Side-chain replacements in an antibody Fv modelled against an AraC-type domain

The binder covers a surface of short strands and adjoining loops near the N-terminus of the target, an AraC-type arabinose-binding/dimerisation domain-containing protein from Dichelobacter nodosus. Leucines and glycines lie there among polar and acidic side chains. All structures and effects on binding described here come from a predictive model, and none is a laboratory measurement.

Target sequence: MQHYALDPNALLGGILAEDETQQIVQLALQKGNEIPPYCANAVILLIVFNGRAEIITQQEKYTAAQYDIIRLAANERHRISALEDNTLILAVKQFVAA

Starting Fv: VH: QVQLVQSGAEVKKPGSSVKVSCKASGGSVKNYIDSWVRQAPGQGLEWMGWIFPRIDIINYAQKFQGRVIITADESSNTAYMELNSLKSEDTAVYYCAKSYALNRRYLSRDLSGELAIWGQGTMVTVSS VL: DIVLTQTPLSLPVSLGDQASISCRSSQSLDDEKGNSVLHWYLQKPGQSPKLLIYKTSTRASGVPDRFSGSGSGTDFTLKISRVEAEDLGVYFCSQVTHNLSTTFGAGTKLELK

Backbone model:
């Protein structure tokens, strides 16, 4: 069993876990911080624990708030913009097996 | 011991773009924030933006929003700054600089953002 | 936006003089824990800026102890106890906001009389 704790006082964030099947990332963003356009061969869950962020894909734009869960399909290009200070997001990438 | 070497001077016409590179050597650079600062002739320092390459977070100064693109290539230890739609007032020396972001398992709590390591600068001249 | 105002803009000195440079912020630079974070850089003629002092009072590696920094809130000072020829150049103060945006002062040129 591996155990991780989110740190609501962290800046920027980091990779909590990574292996061949998954990557788990904490994003700790301040207002105006962004994730530039990105995609991966992975289904991505974005779980907002605090703050607000705008999630923008080629098809739509959604303002995610505390306790929202966003599911991005494999290879779905997206960017993220923090709308508030102390926006805490857990990003879970589940890589698509070959 | 990290050293930053930037690409050479460039002369550009108004309306064009420039992309300056900043290659790091002498150690791992994954835990640094890559910042870009410019200095027009006879003027002070002006922050342009940064990238944290470990998780691809960016932050741009509002003045450059929409014109600047900052990227990093982990495999070559190289950061890039691209400035589009150049004007004569963009004539400046462009510096890359690094601040240390992380020395713990997954998160930095003590970021103070000081620019500890600087490149040599790249002169970009924009003239008709 | 935070504005850093440096005074004086030019500081003529003789070698061996004591020098003092002021940086004033338009807003308090104290964090929630009461710490004040301001950085100082020296740019010698024809060179890149170089970190001199960070977190208000901590000298960067290799910086002589004749340099000292102090201050809190909105008022910060860099002092040089005995100016040497290698200290000549432009001094910039800098602060970093909570979203890690950076602001610089306009610079203070330390030059010989």
């Amino acid at each position: 069993m591996q155990h991780y704790a989110l740190d609501p006082n962290a800046l920027l964030g980091g990779i909590l876990a990574e292996d061949e099947t998954q990557q788990i990332v904490q994003l700790a963003l301040q207002k105006g911080n962004e994730i530039p356009p990105y995609c991966a061969n992975a289904v991505i869950l974005l779980i907002v624990f605090n703050g607000r962020a705008e999630i923008i894909t080629q098809q739509e734009k959604y303002t995610a708030a505390q306790y929202d869960i966003i599911r991005l399909a494999a290879n779905e290009r997206h960017r993220i913009s923090a709308l508030e200070d102390n926006t805490l997001i857990l990003a879970v990438k589940q890589f698509v097996a070959a | 011991q990290v050293q930053l070497v930037q690409s050479g001077a460039e002369v550009k016409k108004p309306g064009s773009s420039v992309k300056v590179s900043c290659k790091a050597s002498g150690g791992s650079v994954k835990n640094y924030i890559d910042s870009w600062v410019r200095q027009a002739p006879g003027q002070g320092l002006e922050w342009m933006g940064w990238i944290f390459p470990r998780i691809d977070i960016i932050n741009y100064a509002q003045k450059f929003q929409g014109r600047v693109i900052i990227t990093a290539d982990e495999s070559s230890n190289t950061a890039y700054m691209e400035l589009n739609s150049l004007k004569s007032e963009d004539t400046a020396v462009y510096y890359c600089a690094k601040s240390y972001a992380l020395n713990r398992r997954y998160l930095s709590r003590d970021l103070s953002g000081e620019l500890a390591i600087w490149g040599q600068g790249t002169m970009v001249t924009v003239s008709s | 936006d935070i504005v850093l105002t440096q005074t004086p803009l030019s500081l003529p000195v003789s070698l061996g003089d004591q020098a003092s440079i002021s940086c004033r912020s338009s807003q308090s630079l104290d964090d929630e824990k009461g710490n004040s974070v301001l950085h100082w850089y020296l740019q010698k003629p024809g060179q890149s800026p170089k970190l001199l002092i960070y977190k208000t009072s901590t000298r960067a590696s290799g910086v002589p102890d004749r340099f000292s920094g102090s201050g809190s809130g909105t008022d910060f000072t860099l002092k040089i106890s005995r100016v040497e020829a290698e200290d000549l150049g432009v001094y910039f103060c800098s602060q970093v906001t909570h979203n890690l945006s950076t602001t610089f002062g306009a610079g203070t040129k330390l030059e010989l009389k």

Numbering is sequential along each chain, with no antibody scheme applied. Binder residues are marked heavy or light, and unmarked residues belong to the target. Each variant is made from and compared with the template, the best design up to that point.

In the starting model, heavy CDR-H2 stretches from Leu12 and Gly13 to Glu34 and Pro36. Heavy CDR-H3 lies along the stretch from Asp7 to Leu16, and light CDR-L3 reaches Leu12, Gln30, Lys31, Asn33 and Asp85.

The first variant is light N99E. Light Asn99 rests against Gln30, forms a hydrogen bond with the Lys31 backbone, and bonds to Asn33 through its own backbone. Next to the template, the variant is predicted to bind the target much worse. The glutamate keeps the Gln30 contact but neither hydrogen bond. Its extra methylene may be hard to accommodate where a short side chain sits close to the target's main chain. The starting design remains the template.

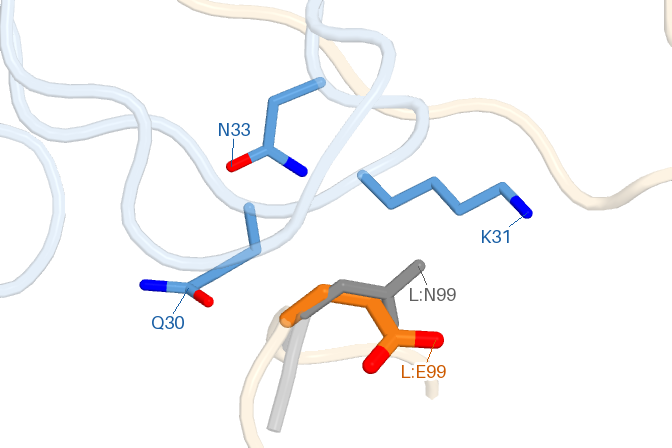
Light N99E beside Gln30, Lys31 and Asn33, with the old side chain in gray, the new one in orange and target residues in blue. Here and below, any dashes link polar atoms that lie close in one sampled model; the text counts only contacts that most of the models share.

Heavy D56N changes a CDR-H2 aspartate that only grazes Glu34, Ile35 and Pro36. With this replacement, predicted binding goes up. The asparagine settles against Pro36, and light His98 gains a contact with Gln30. Removing a negative charge near Glu34 plausibly eases repulsion while preserving the shape of the side chain. Heavy D56N is carried into the template.

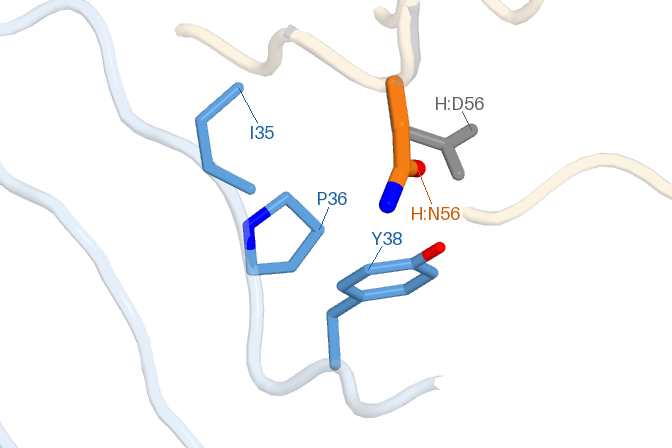
Heavy D56N with Ile35, Pro36 and Tyr38 of the target.

The next variant combines heavy I58V + light N99K. Heavy Ile58 pairs backbone to backbone with Glu34 and lies against Glu34 and Pro36, while light Asn99 contacts Gln30 and the Lys31 backbone. Versus the template, the model makes this variant the weaker binder, and it is dropped. The valine preserves the isoleucine's contacts. The lysine keeps Gln30 and trades the Lys31 hydrogen bond for a salt bridge with Asp85, against which light His98 no longer rests. New hydrogen bonds from heavy Asn59 to Asn33 and heavy Gln65 to Glu34 do not make up the difference. The long lysine is the likelier cause, although it is not tested alone.

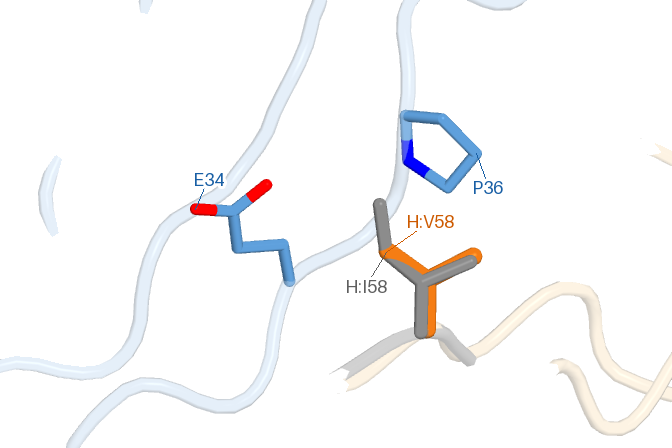
Heavy I58V with Glu34 and Pro36 of the target.

Heavy I57Y alters an isoleucine set among Leu12, Leu29, Asn33 and Ile35. This replacement is expected to worsen binding sharply and is not kept. The model cannot place the variant with confidence, so no new contacts can be assigned. A rigid phenol ring is probably too large for a mostly aliphatic niche that accepts a compact, branched side chain.

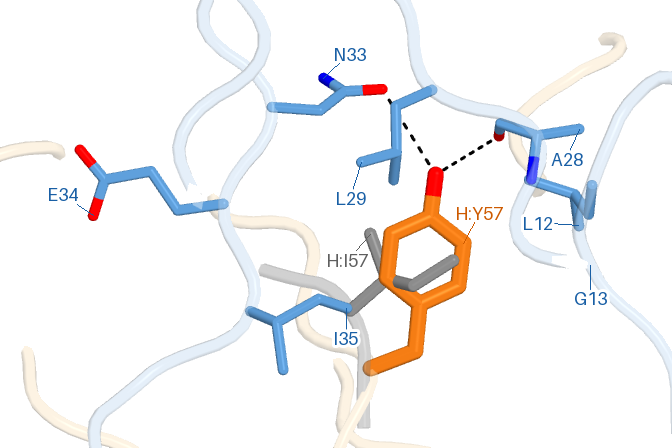
Heavy I57Y amid target residues including Leu12, Leu29, Asn33 and Ile35.

In heavy I58V + light L100H, the replacement facing Glu34 and Pro36 is paired with one at a leucine that touches Leu12. The computed outcome for engagement of the target is essentially no change, and the template stands. Both new side chains retain their predecessors' contacts. Heavy Gln65 gains a hydrogen bond to Glu34, while light His98 loses its packing with Gln30 and Asp85 and light Asn99 its bond to Lys31. Valine thus seems tolerable at heavy 58, perhaps because the backbone pairing survives, which adds to the suspicion on the earlier lysine.

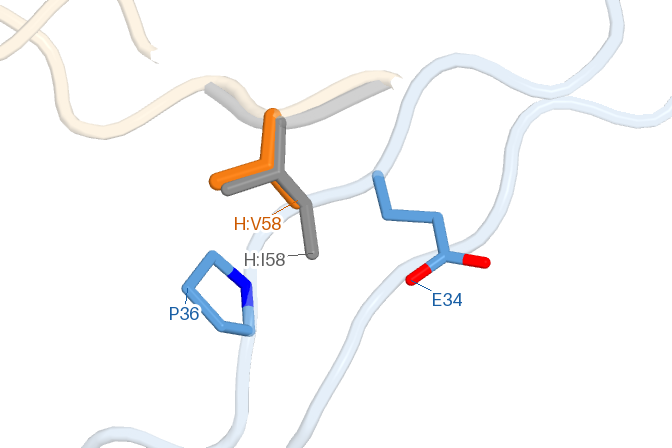
The heavy I58V replacement beside Glu34 and Pro36.

Heavy I58W + R109H changes the same isoleucine at Glu34 and Pro36, along with a CDR-H3 arginine that forms a salt bridge with Asp7. The modelled interface is far less stable afterwards, and the variant is set aside. No reliable binding arrangement emerges. A bulky indole could disrupt the backbone pairing with Glu34, and histidine is a short, largely uncharged substitute for arginine, but the two effects cannot be separated.

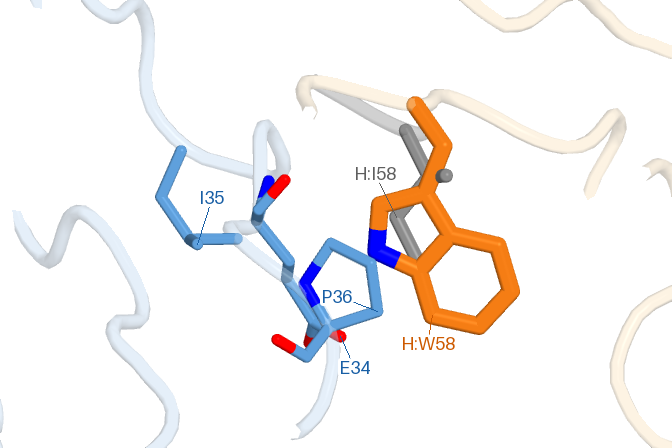
Heavy I58W with Glu34, Ile35 and Pro36 of the target.

In heavy N59W + L107Y, the original asparagine brushes Gly32 and Asn33, and the leucine lies against Ala10, Gly13 and Gln26. Next to the template, this variant binds much worse in the prediction and is discarded. The tryptophan rests on Gly32, and the tyrosine contacts Ala10, Gly13 and Gly14. Light His98 loses its packing with Asp85, and light Asn99 its hydrogen bond to Lys31. The large indole may crowd the turn around Gly32 and displace light CDR-L3, though the tyrosine could also contribute.

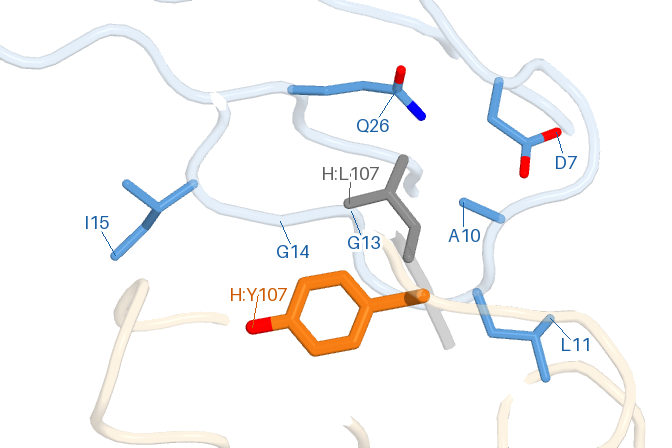
Heavy L107Y among target residues including Ala10, Gly13, Gly14 and Gln26.

Heavy I55L + L107I exchanges leucine and isoleucine at two sites. Heavy Ile55 covers Leu12, Gly13 and Gly14, and heavy Leu107 meets Ala10, Gly13 and Gln26. Computed binding goes up with the pair, and both replacements enter the template. Heavy Leu55 stays over the two glycines, while heavy Ile107 only skims Ala10 and Gly13. The contacts do not explain the gain. Altered branching may suit the flat, glycine-rich surface, but neither replacement can be credited individually.

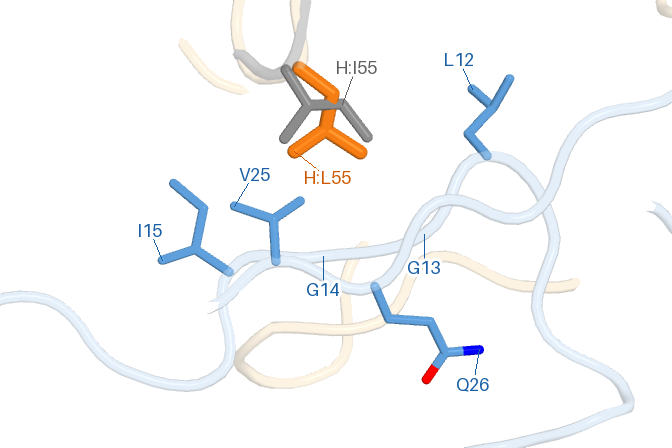
Heavy I55L with nearby target residues including Leu12, Gly13, Gly14 and Val25.

Heavy I57T + S108A replaces the isoleucine lodged against Leu12, Leu29 and Asn33, together with a serine in slight contact with Leu11. Versus the template, this variant is predicted to be the weaker binder and is not retained. The threonine loses Leu12 and only grazes Leu29, Asn33, Glu34 and Ile35. The alanine stays peripheral, near Ala10 and Leu11, and heavy Trp50 gains a contact with Asn33. The likeliest explanation is that threonine, although β-branched like isoleucine, is too small and polar to fill the niche.

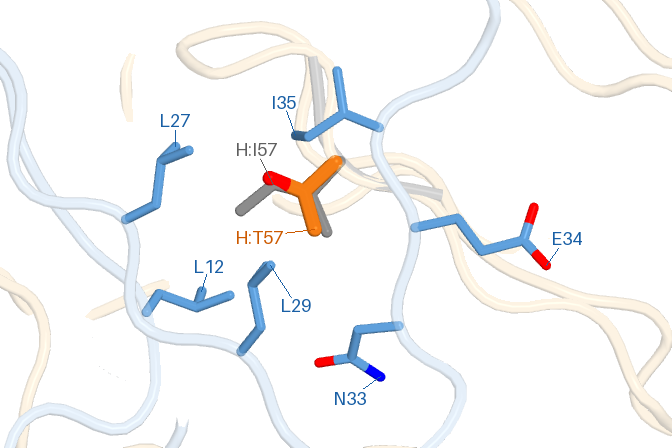
Heavy I57T with target residues including Leu12, Leu27, Leu29 and Asn33.

Consider heavy I107F, at a position that makes only glancing contact with Ala10 and Gly13. In the model it leaves binding about where it is, so the template keeps isoleucine. The ring spreads across Asp7, Ala10, Gly13, Leu16 and Gln26. There is evidently room for it, but covering this partly polar surface may cost as much in desolvation as it returns in packing. A broader footprint need not raise predicted affinity.

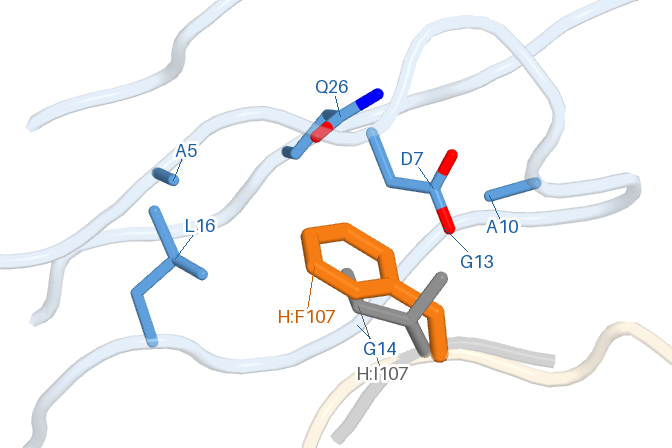
Heavy I107F with target residues including Asp7, Ala10, Gly13, Leu16 and Gln26.

Heavy R54S + N59V alters an arginine at the edge of Ile15 and the asparagine that brushes Gly32 and Asn33. The predicted outcome for engagement of the target is a large loss, and the template is unchanged. The serine makes no persistent contact, while the valine lies against Asn33. These small shifts hardly account for the result. Either original residue may help shape CDR-H2, or a hydrophobic side chain may be unwelcome beside the polar turn.

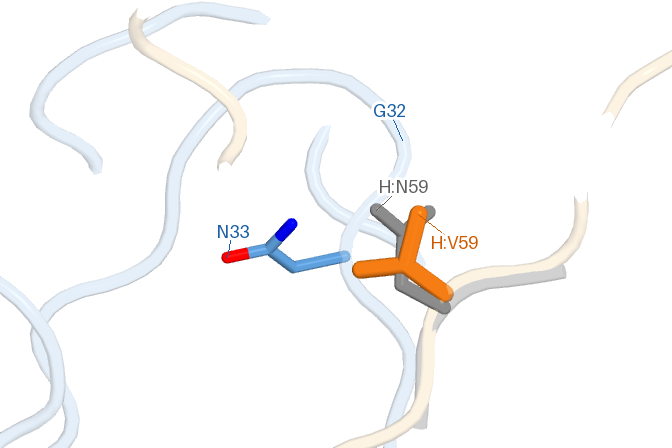
Heavy N59V beside Gly32 and Asn33 of the target.

Heavy R109Q replaces an arginine that, in the current template, merely skirts Leu11 and shows no salt bridge with Asp7. The interface is computed to be about as stable as before, and the arginine stays. The glutamine makes faint contact with Asp7. A positive charge therefore seems dispensable here, at least when another long, polar side chain takes its place.

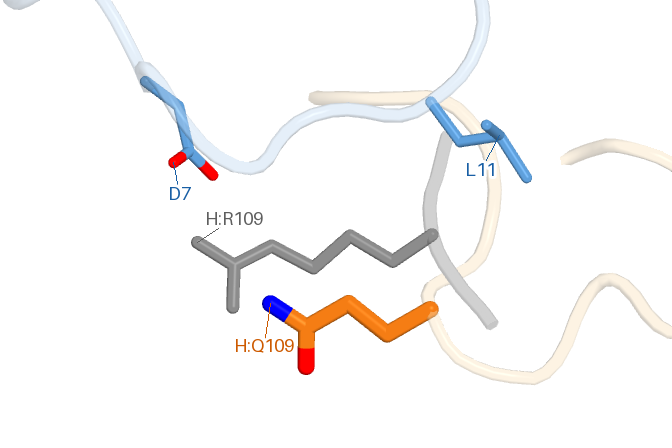
Heavy R109Q with Asp7 and Leu11 of the target.

In heavy Y106H + light N99D, the tyrosine being replaced lies loosely by Gly13, Gly14 and Leu16, and the asparagine contacts Gln30, Lys31 and Asn33. Next to the template, the variant is expected to bind about equally well, and it is not adopted. The histidine grazes only Leu16, and heavy Trp50 picks up Asn33. The aspartate loses the Lys31 hydrogen bond but keeps the Gln30 contact and the backbone bond to Asn33. Unless the histidine masks a penalty, this suggests that length matters more at light 99 than charge or the Lys31 bond.

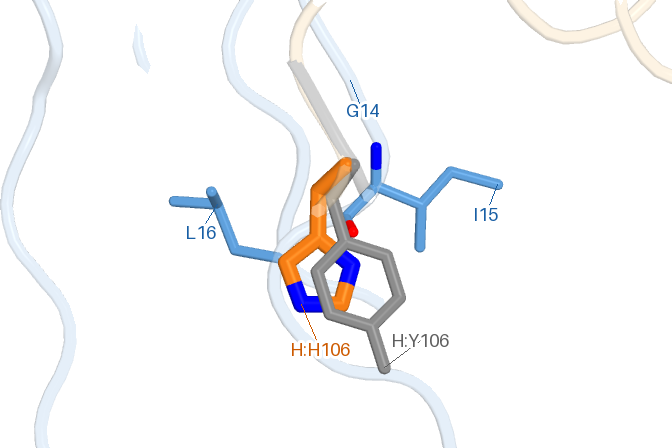
Heavy Y106H with Gly14, Ile15 and Leu16 of the target.

Heavy D34N + L111F pairs a CDR-H1 aspartate that has no lasting target contact with a CDR-H3 leucine resting on Leu11. Predicted binding goes up, and both replacements join the template. The asparagine also stays clear of the target, and the phenylalanine remains on Leu11. Elsewhere, heavy Ile57 gains Leu27, heavy Arg105 gains Leu16 and heavy Tyr106 gains Ala10. The larger ring may seat CDR-H3 more closely, or the removed charge may let the loops settle differently. The pair does not distinguish these possibilities.

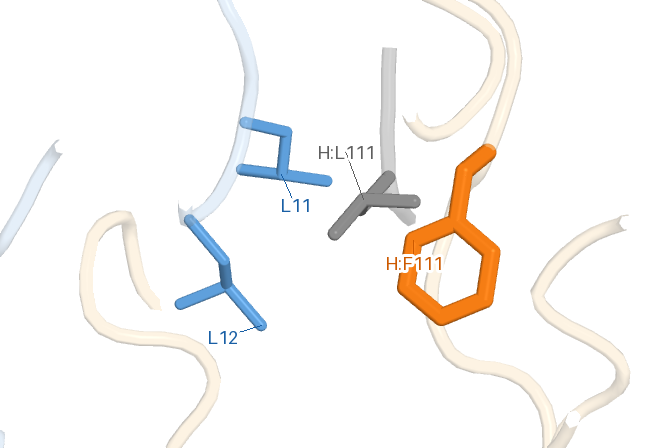
Heavy L111F with Leu11 and Leu12 of the target.

Heavy F52N + light L100I changes residues that converge on Leu12, with light Leu100 also touching Leu11. Versus the template, this variant is by far the weaker binder in the model, and it is dropped. Both new side chains keep those partners, although heavy Tyr106 loses its packing with Gly14. A small amide probably shields Leu12 much less well than a phenyl ring. Since light 100 appears to accept histidine, heavy F52N is the likelier cause, but an effect of the isoleucine's branching is not excluded.

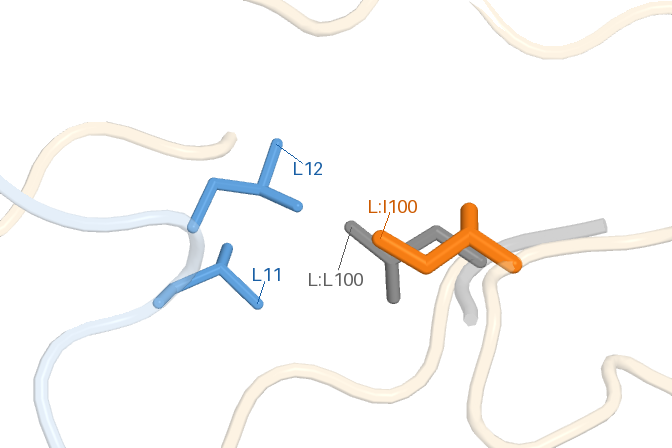
Light L100I with Leu11 and Leu12 of the target.

Heavy I57L + N59R changes the isoleucine now contacting Leu12, Leu27, Leu29 and Asn33, and the asparagine bordering Gly32 and Asn33. The combination is predicted to worsen binding greatly and is not carried forward. The leucine keeps Leu12 and Leu29 and reaches Ile35, but gives up Leu27 and Asn33. The arginine lies on Gly32 and hydrogen-bonds to the Lys31 backbone, which light Asn99 releases. A poorer fit in the niche and crowding at the turn could both contribute.

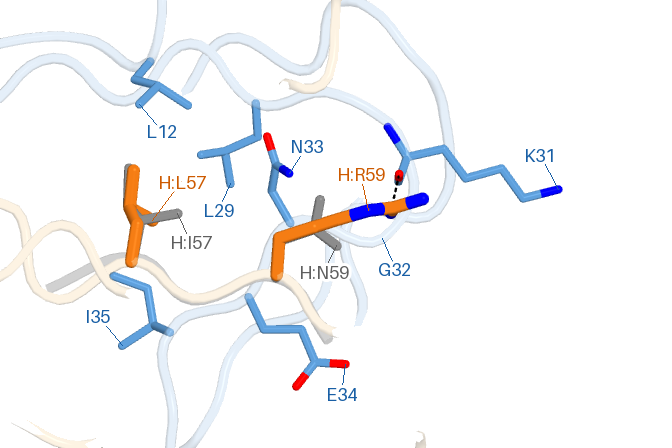
Heavy I57L + N59R with target residues including Leu12, Leu29, Lys31, Gly32 and Asn33.

The best design overall carries heavy D34N + I55L + D56N + L107I + L111F and an unchanged light chain. Its interface is modelled with confidence, and it is predicted to bind far better than the starting Fv.

Final Fv: VH: QVQLVQSGAEVKKPGSSVKVSCKASGGSVKNYINSWVRQAPGQGLEWMGWIFPRLNIINYAQKFQGRVIITADESSNTAYMELNSLKSEDTAVYYCAKSYALNRRYISRDFSGELAIWGQGTMVTVSS VL: DIVLTQTPLSLPVSLGDQASISCRSSQSLDDEKGNSVLHWYLQKPGQSPKLLIYKTSTRASGVPDRFSGSGSGTDFTLKISRVEAEDLGVYFCSQVTHNLSTTFGAGTKLELK

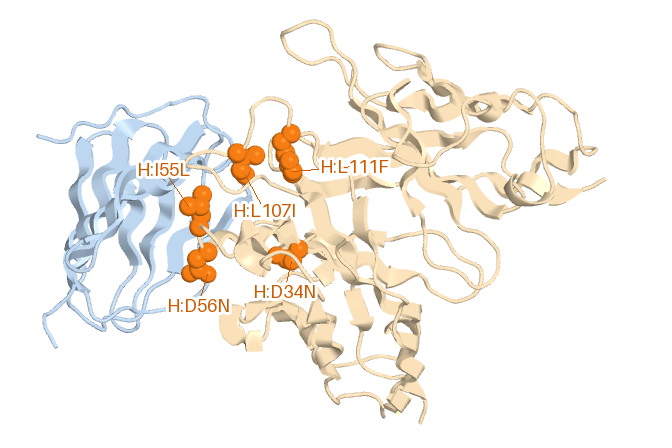
The whole final complex, with the target in pale blue, the binder in pale orange and side chains that differ from the start as orange spheres.

The predictions favor a binder that encloses Leu11 and Leu12 in hydrophobic side chains. In the final model these include heavy Trp50, Phe52, Leu55, Ile57, Ile107 and Phe111, and light Leu100. Heavy 57 does best with isoleucine, which also reaches Leu27, Leu29 and Asn33. Beside it, the model prefers a neutral amide to aspartate at heavy 56, and a modest β-branched residue at heavy 58 that preserves backbone pairing with Glu34. The turn from Gln30 to Asn33 appears to suit short, polar side chains at heavy 59 and light 99, with light His98 reaching Asp85. Heavy Arg105 and Tyr106 line the far side of the site, bonding to the Ile15 backbone and Gln26 respectively.

There is more latitude at heavy 107, where phenylalanine does as well as isoleucine, and at heavy 109, where glutamine matches arginine despite the salt bridge to Asp7 in the final model. The predictions most directly disfavor tyrosine at heavy 57 and glutamate at light 99. Paired replacements also argue, less conclusively, against lysine at light 99, threonine or leucine at heavy 57, tryptophan at heavy 58, bulky or hydrophobic residues at heavy 59, and small polar substitutes for heavy Phe52 or Arg54.